# Editing a nanobody against the RRM domain of yeast Rrt5

The target is the RRM domain of Regulator of rDNA transcription protein 5 from Saccharomyces cerevisiae: TTVYISNLPFTASERDLHAFLNNYGASSVLIPTQTVRRFSKRHNSNPRKPLGIAFAQFANNTLALKAIQDLNGTVFQNQKLFLKLHVP

The starting binder is a nanobody: QVQLVESGGGLVQAGGSLRLSCAASGRTSSINAVGWFRQAPGKEREFVAVVYLIIGYTDYAHSVKGRFTISRDNAKNTVYLQMNSLKPEDTAVYYCAVKDGGFFTSDYDYWGQGTQVTVSS

Predicted complex (target, then binder):
């Protein structure tokens, strides 16, 4: 079961997000990245940055729904996070 | 433990096409991303393409967008990189790599041996 997380700080690591979710039993965490459209002369390339979202997997719906119930709208690293079930 | 084997590399003229394959075996159930990277002699390894398996989202390095397509065969543990309109600057060893979401890191955790792609002018 997958939970979608939005309004994630760009500085958040998968390790930090996992620690935030640890009491709810997240089994995996993913913070996807994308290629930035603006060219960087410093790197001579288009760099990659986080999308500002994450996905956390849970063993079952019960664990996922508990995490959503308790954590949706709470503060993580000075930003309010929003959690919901991922709809494919 | 996950084993990755790339194939499909070779020599091709500029403007041509190649399709690379990345076959995964072993404990693949927690893999949540598959990426392609490349490394030319004397250069750092660079990102080429990724598919995030949970959501089906794909992304590409700017230098290959519109020319390369990453895809997956749902019936097999295989990811492909279709490379069209190849240029000499695409010459490199291409690696596939996977992220295991259970490691809670930003790194790709398993890497293939690489396959050589050479594009002649």
């Amino acid at each position: 079961t997958t939970v979608y997380i939005s309004n994630l700080p760009f500085t958040a690591s998968e390790r930090d997000l996992h620690a935030f979710l640890n009491n709810y039993g997240a089994s995996s965490v993913l913070i996807p990245t994308q290629t930035v459209r603006r060219f960087s002369k410093r790197h001579n390339s288009n760099p990659r940055k986080p999308l500002g979202i994450a996905f956390a997997q849970f063993a079952n719906n019960t664990l996922a729904l508990k995490a959503i119930q308790d954590l949706n709208g709470t503060v993580f690293q000075n930003q309010k996070l929003f959690l919901k079930l991922h709809v494919p | 433990q996950v084993q990755l084997v790339e194939s499909g590399g070779g020599l091709v003229q500029a403007g041509g096409s190649l399709r690379l394959s990345c076959a995964a075996s072993g404990r693949t159930s927690s893999i949540n991303a598959v990426g392609w990277f490349r490394q030319a002699p004397g250069k750092e390894r660079e990102f080429v393409a990724v598919v995030y398996l949970i959501i089906g989202y794909t992304d590409y390095a700017h230098s290959v967008k519109g020319r390369f397509t990453i895809s997956r065969d749902n019936a097999k543990n295989t990811v492909y990189l279709q490379m069209n309109s190849l240029k000499p600057e695409d010459t490199a060893v291409y690696y596939c790599a996977v992220k295991d979401g259970g490691f809670f890191t930003s790194d790709y955790d398993y890497w293939g041996q690489g396959t050589q792609v050479t594009v002649s002018s």

The site spans the target's strands around Val29, Leu30, Thr35, Arg48 and Phe55, nearby loops, and a helix bearing Glu14, Arg15 and His18. The binder's CDR2 lies against the strands, while CDR3 reaches toward the helix. Numbering is sequential along each chain, not an antibody scheme.

Every structure here is predicted, and every verdict on binding is computed from those structures, not measured. Each variant is built on and compared with the incumbent, the best design so far.

## Asn32Val/Val50Asp

What happens when CDR1 takes a valine and CDR2 an acid? The modelled interaction is about as strong as before, and the starting design stays. Val32 rests against the target's Leu30, as asparagine did. Asp50 turns a glancing contact with the target's Arg48 into a salt bridge, but contacts with the target's His86, Leu51 and Asn46 disappear, possibly offsetting it.

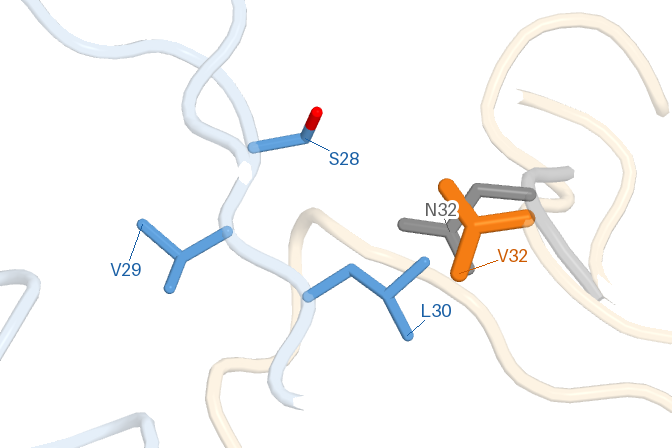
Asn32Val beside the target's Ser28, Val29 and Leu30, with the old side chain gray, the new one orange and target residues blue. Here and below, any dashes link polar atoms that lie close in one sampled model; the description keeps to bonds found in a majority of the models.

## Gly101Lys/Gly102Tyr

Can two CDR3 glycines take large side chains? The pair is predicted to be harmless, though no improvement. Lys101 leans on the target's Ser28, giving up glycine's backbone hydrogen bond to Val29, and Tyr102 only grazes the target's Ser27. There seems to be room here, but little reward for filling it.

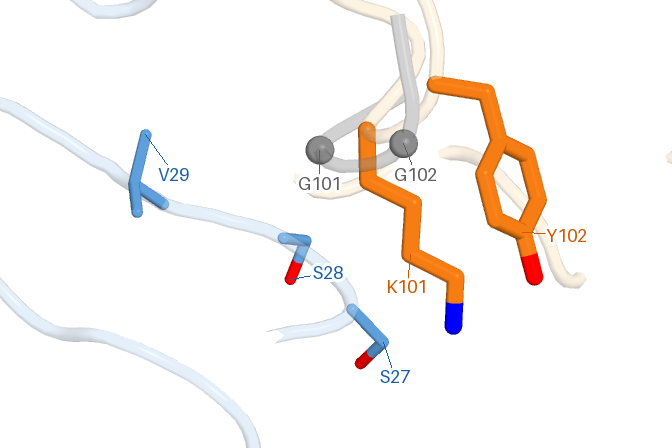
Gly101Lys/Gly102Tyr near the target's Ser27, Ser28 and Val29.

## Asn32Ser/Tyr52Lys

How does a smaller CDR1 residue fare with a lysine in CDR2? This variant underperforms badly in silico, with no reliable placement on the target. Tyr52 had covered the target's Leu30 and Pro32 and hydrogen-bonded to both backbone and side chain of Thr33. Lysine lacks that ring and hydroxyl, a plausible cause, although Ser32 may share the blame.

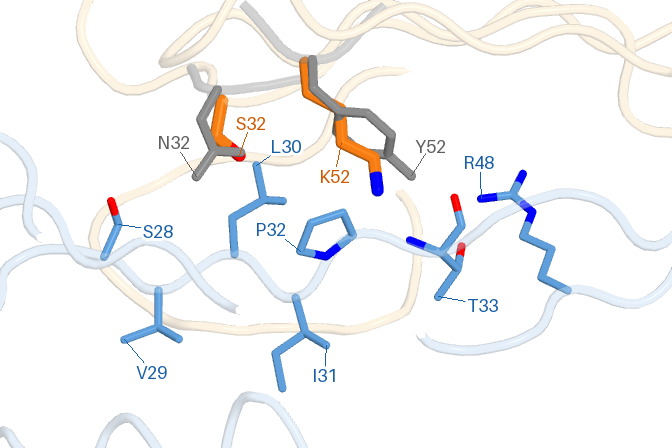
Asn32Ser/Tyr52Lys with the target's Leu30, Pro32 and Thr33.

## Gly102Ser/Phe104Trp

Does CDR3 profit from a serine and a larger ring? The prediction is essentially unchanged. Ser102 skims the target's Ser27 and Ser28, as glycine did. Trp104 keeps phenylalanine's contacts with the target's His18 and Val29 but leaves those serines, so the extra bulk finds no new partner.

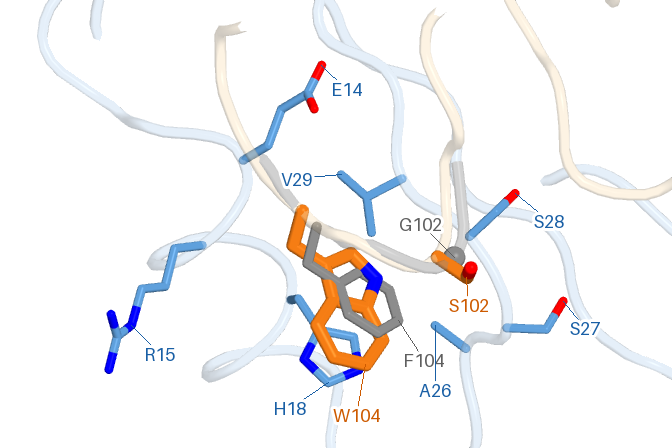
Gly102Ser/Phe104Trp near the target's His18, Ser27, Ser28 and Val29.

## Ile54Arg/Tyr57Lys

What do two positive charges do in CDR2? The modelled interaction gets far weaker, and the binding position becomes uncertain. Ile54 had touched the target's Gln57, and Tyr57 its Leu51. Charges are costly to bury and may suit this largely nonpolar patch poorly, but neither edit is tested alone.

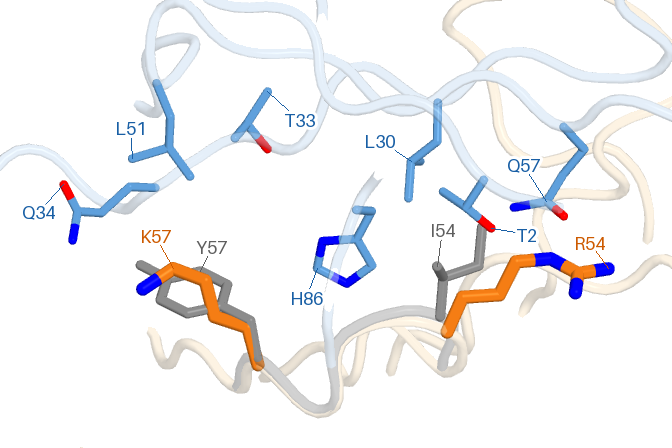
Ile54Arg/Tyr57Lys near the target's Leu30, Leu51 and Gln57.

## Tyr57His/Ser106Gly

What about a smaller ring in CDR2 and a glycine in CDR3? The variant ties with the incumbent in silico. His57 loses tyrosine's contact with the target's Leu51, while the backbone of Gly106 hydrogen-bonds to the target's Glu14, which serine only brushed. Either the Leu51 contact matters little or gains elsewhere compensate.

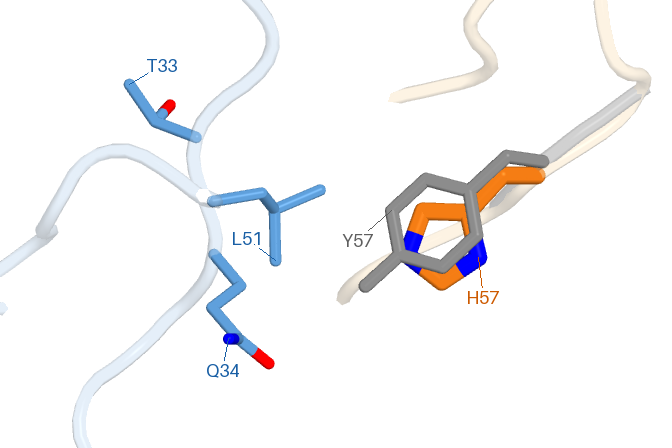
Tyr57His beside the target's Thr33, Gln34 and Leu51.

## Val50Pro/Gly101Ala

Can CDR2 take a proline while CDR3 gains a methyl group? The combination is predicted to be very harmful, leaving no trustworthy complex. Val50 hardly reached the target's Arg48, while Gly101 bonded to the backbone of its Val29. Since lysine was tolerated at 101, suspicion falls on proline, which may distort the strand supporting CDR2.

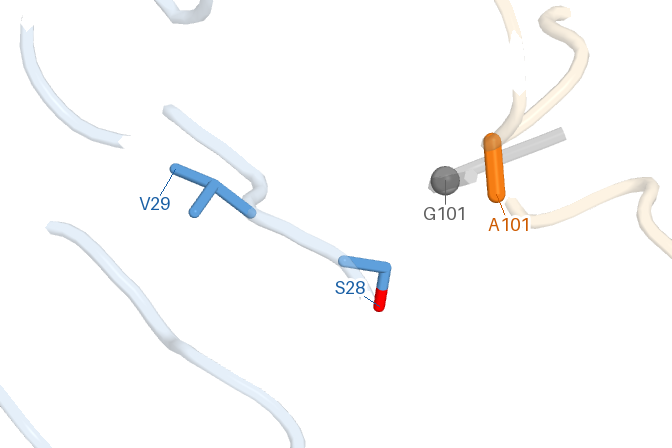
Gly101Ala beside the target's Ser28 and Val29.

## Val50Ile/Asp59Leu

How do two greasier CDR2 residues fare? They underperform by a wide margin in silico, and the binder finds no settled position. Asp59 had touched the target's Gln34, hydrogen-bonded to Thr35 and formed a salt bridge with Arg48. Leucine can supply neither polar interaction, a likelier explanation than the modest enlargement at 50.

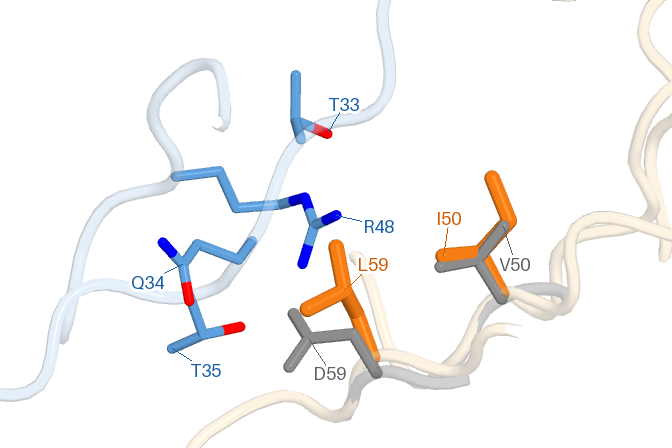
Val50Ile/Asp59Leu, laid onto the earlier design's pose, with the target's Gln34, Thr35 and Arg48.

## Tyr57Trp/Phe103Ile

What follows from enlarging a CDR2 ring and removing one from CDR3? The modelled interaction gets stronger, and this variant becomes the incumbent. Trp57 trades the target's Leu51 for its Ile53 and Phe55, hydrophobic partners suited to a broad indole. The binder's Tyr52 also gains a hydrogen bond to the target's Arg48. Position 103 makes no lasting contact before or after, so tryptophan is the likelier contributor, though both edits carry forward.

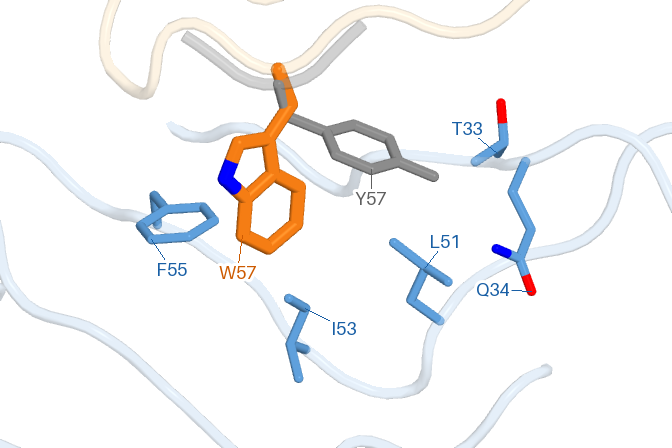
Tyr57Trp with the target's Leu51, Ile53 and Phe55.

## Ile54Met/Phe104Met

Does a methionine in each of CDR2 and CDR3 help? The predicted effect is neutral, so neither is kept. Met54 extends beyond the target's Gln57 to Thr2, Ser28, Leu30 and Phe55. Met104 stays by the target's Arg15 and His18 but leaves Ser28 and Val29, and backbone hydrogen bonds to Arg15 and Val29 vanish. Gains and losses may cancel.

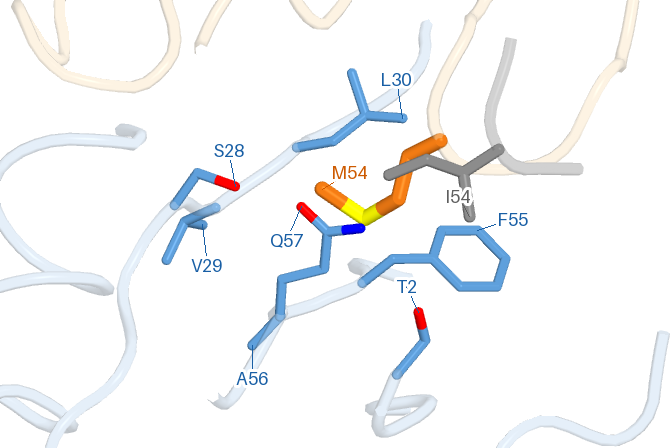
Ile54Met among the target's Thr2, Ser28, Leu30, Phe55 and Gln57.

## Tyr52Lys/Gly101Arg

What if lysine at 52 comes with an arginine in CDR3? Predicted binding falls steeply, and no dependable arrangement emerges. The edits replace the tyrosine that engaged the target's Leu30, Pro32, Thr33 and Arg48, and the glycine that bonded to its Val29. Position 101 has already accepted a long positive residue, which points toward Lys52.

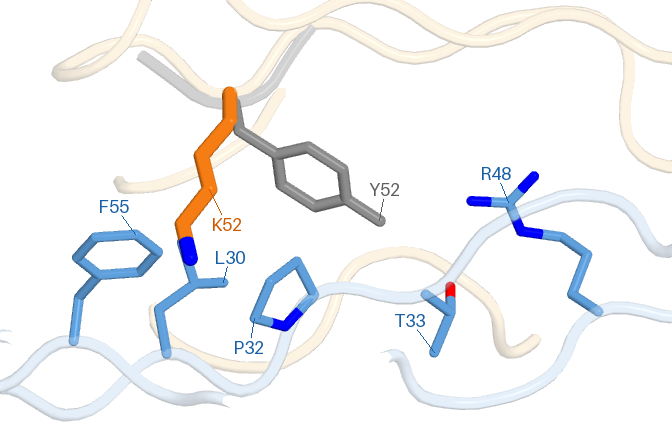
Tyr52Lys, laid onto the earlier design's pose, with the target's Leu30, Pro32, Thr33 and Arg48.

## Leu53Pro/Phe104Met

How does methionine at 104 fare alongside a CDR2 proline? This pair outperforms the incumbent in silico, and both edits carry forward. The contacts do not explain it: position 53 has no steady partner either way, and Met104 retains only the target's His18, dropping Arg15, Ser28 and Val29. Proline might stiffen CDR2 in a useful shape, but that is conjecture.

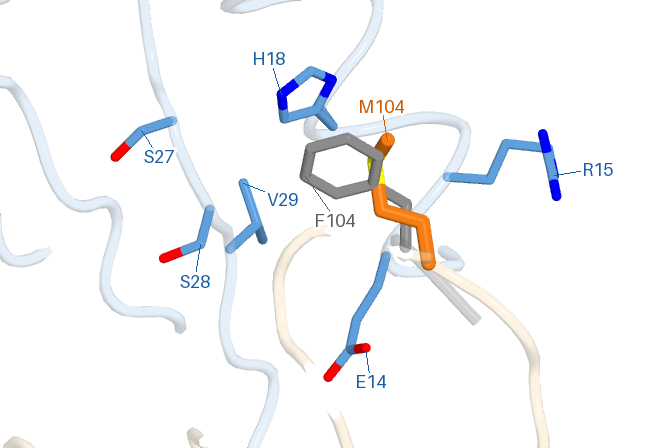
Leu53Pro's companion edit, Phe104Met, near the target's Arg15, His18, Ser28 and Val29.

## Ile55Thr/Gly102Ala

Do a CDR2 threonine and a CDR3 alanine matter? Together they are predicted to be very harmful. Thr55 still meets the target's Phe55 but loses its His86, while Ala102, like glycine, skims the target's Ser27 and Ser28. Larger residues were tolerated at 102, and His86 has been lost before without penalty. A polar hydroxyl beside the target's Phe55 is therefore the more plausible problem.

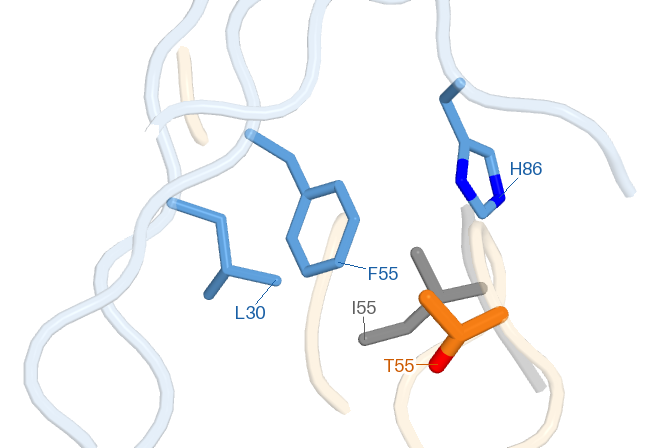
Ile55Thr with the target's Leu30, Phe55 and His86.

## Asn32Phe/Val50Leu

Is there room for more bulk in CDR1 and CDR2? The modelled interaction gets much weaker. In the incumbent, Asn32 hydrogen-bonds to the backbone of the target's Val29 and rests on Leu30. Phe32 loses the bond and scarcely reaches Leu30, while Leu50 remains marginal to the target's Arg48. The binder's Tyr52 also loses its bond to Arg48, so the ring may be nudging the interface out of place.

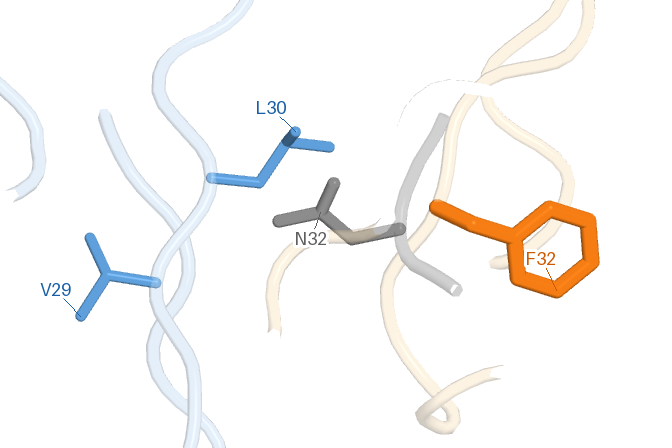
Asn32Phe beside the target's Val29 and Leu30.

## Asn32Phe/Tyr52His

What if that phenylalanine comes with histidine at 52? The variant falls far behind in silico, without a credible docked position. Asparagine's bond to the target's Val29 is forfeited, and histidine is probably too short to reproduce tyrosine's bonds to the target's Thr33 and Arg48. Either edit could be responsible.

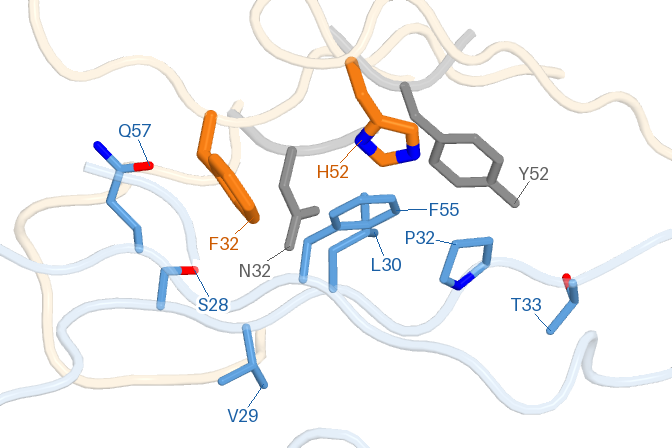
Asn32Phe/Tyr52His near the target's Val29, Leu30, Pro32 and Thr33.

## Ile54Glu/Gly101Asn

How do an acid in CDR2 and an amide in CDR3 fare? They are predicted to do great harm, leaving the binder's placement unresolved. Ile54 had lain against the target's Gln57, while Gly101 by now only grazed its Ser28 and Val29. Glutamate, like arginine earlier, may bring charge to a spot that prefers none, though Asn101 cannot be cleared.

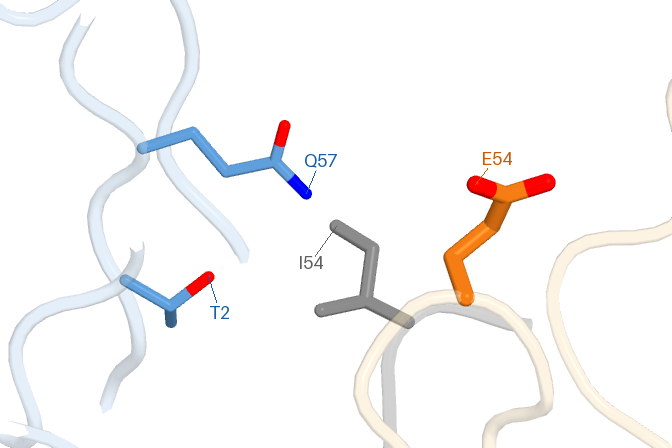
Ile54Glu beside the target's Thr2 and Gln57.

## Asn32Arg/Ile54Leu

Can CDR1 take arginine while CDR2 swaps isoleucine for its isomer? The modelled interaction weakens sharply, and no convincing complex forms. Asn32 had fitted against the target's Val29 and Leu30, and Ile54 against its Gln57. Leucine is the milder change, so crowding by arginine seems likelier, in keeping with phenylalanine at 32.

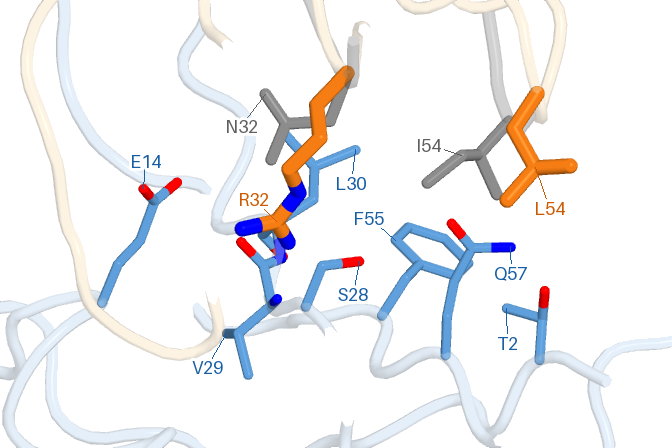
Asn32Arg/Ile54Leu, laid onto the earlier design's pose, with the target's Val29, Leu30 and Gln57.

## Val50Leu/Met104Ser

What does leucine at 50 do alongside a small CDR3 residue? The pair is predicted to be harmless, and the incumbent stays. Leu50 again just brushes the target's Arg48, and Ser104 touches the target's Arg15 instead of His18. This suggests that methionine contributes little at 104, and that Phe32 was the main trouble in Asn32Phe/Val50Leu.

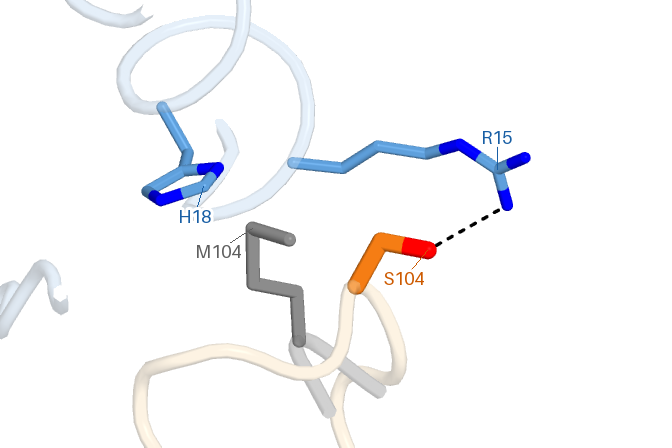
Met104Ser near the target's Arg15 and His18.

## Ile54Met/Met104Tyr

How does methionine at 54 fare with tyrosine in CDR3? The variant outperforms the incumbent in silico and replaces it. Met54 again spreads from the target's Gln57 across Thr2, Ser28, Leu30 and Phe55. Where Met104 touched only the target's His18, Tyr104 nestles among Glu14, Arg15, His18 and Val29. Its backbone hydrogen-bonds to Arg15, and it also bonds to His18 and the Val29 backbone. A ring with a hydroxyl suits this partly polar groove, though the two edits may share the credit.

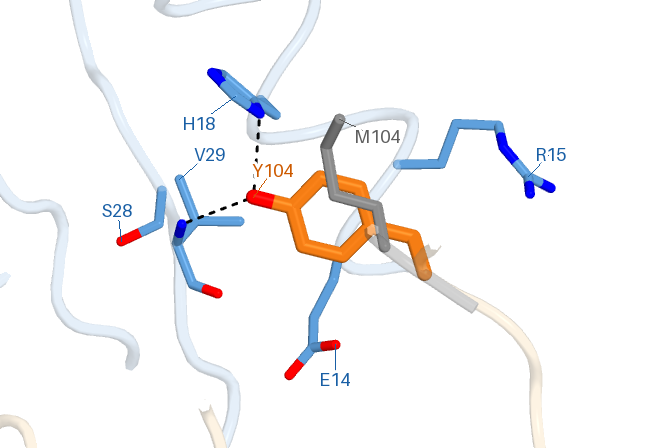
Met104Tyr among the target's Glu14, Arg15, His18 and Val29.

## What this target wants from a binder

That last variant is the best overall, with a confidently modelled interface and far stronger predicted binding than the start. It carries Leu53Pro/Ile54Met/Tyr57Trp/Phe103Ile/Phe104Tyr: QVQLVESGGGLVQAGGSLRLSCAASGRTSSINAVGWFRQAPGKEREFVAVVYPMIGWTDYAHSVKGRFTISRDNAKNTVYLQMNSLKPEDTAVYYCAVKDGGIYTSDYDYWGQGTQVTVSS

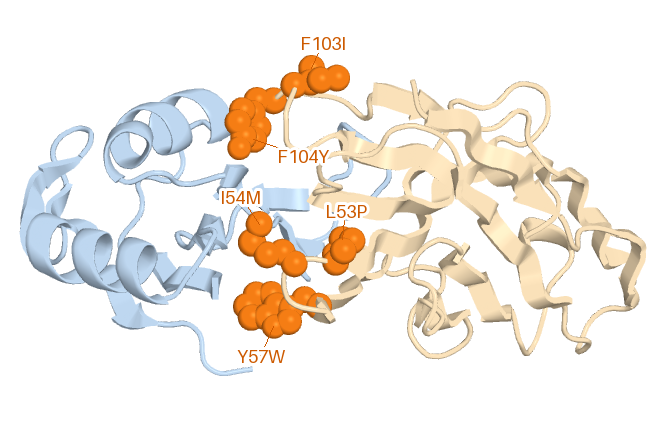
The whole final complex, with the target pale blue, the binder pale orange and side chains that differ from the start as orange spheres.

The predictions favor a hydrophobic CDR2 over the target's Leu30, Ile53 and Phe55, with flexible methionine at binder position 54, isoleucine at 55 and tryptophan at 57. Beside that patch they favor polar anchors: Tyr52 for the target's Thr33 and Arg48, and Asp59 for its Thr35 and Arg48. Toward the helix, the favored design sets Tyr104 between the target's His18 and Val29 and keeps the binder's Lys99 paired with the target's Glu14. A compact residue suits position 32, and Pro53 accompanies a gain without touching the target steadily.

The predictions disfavor variants that put charge at 54, threonine at 55, bulk at 32 or proline at 50, or that replace Tyr52 or Asp59. Because every edit came paired with another, these assignments to single positions remain inferences.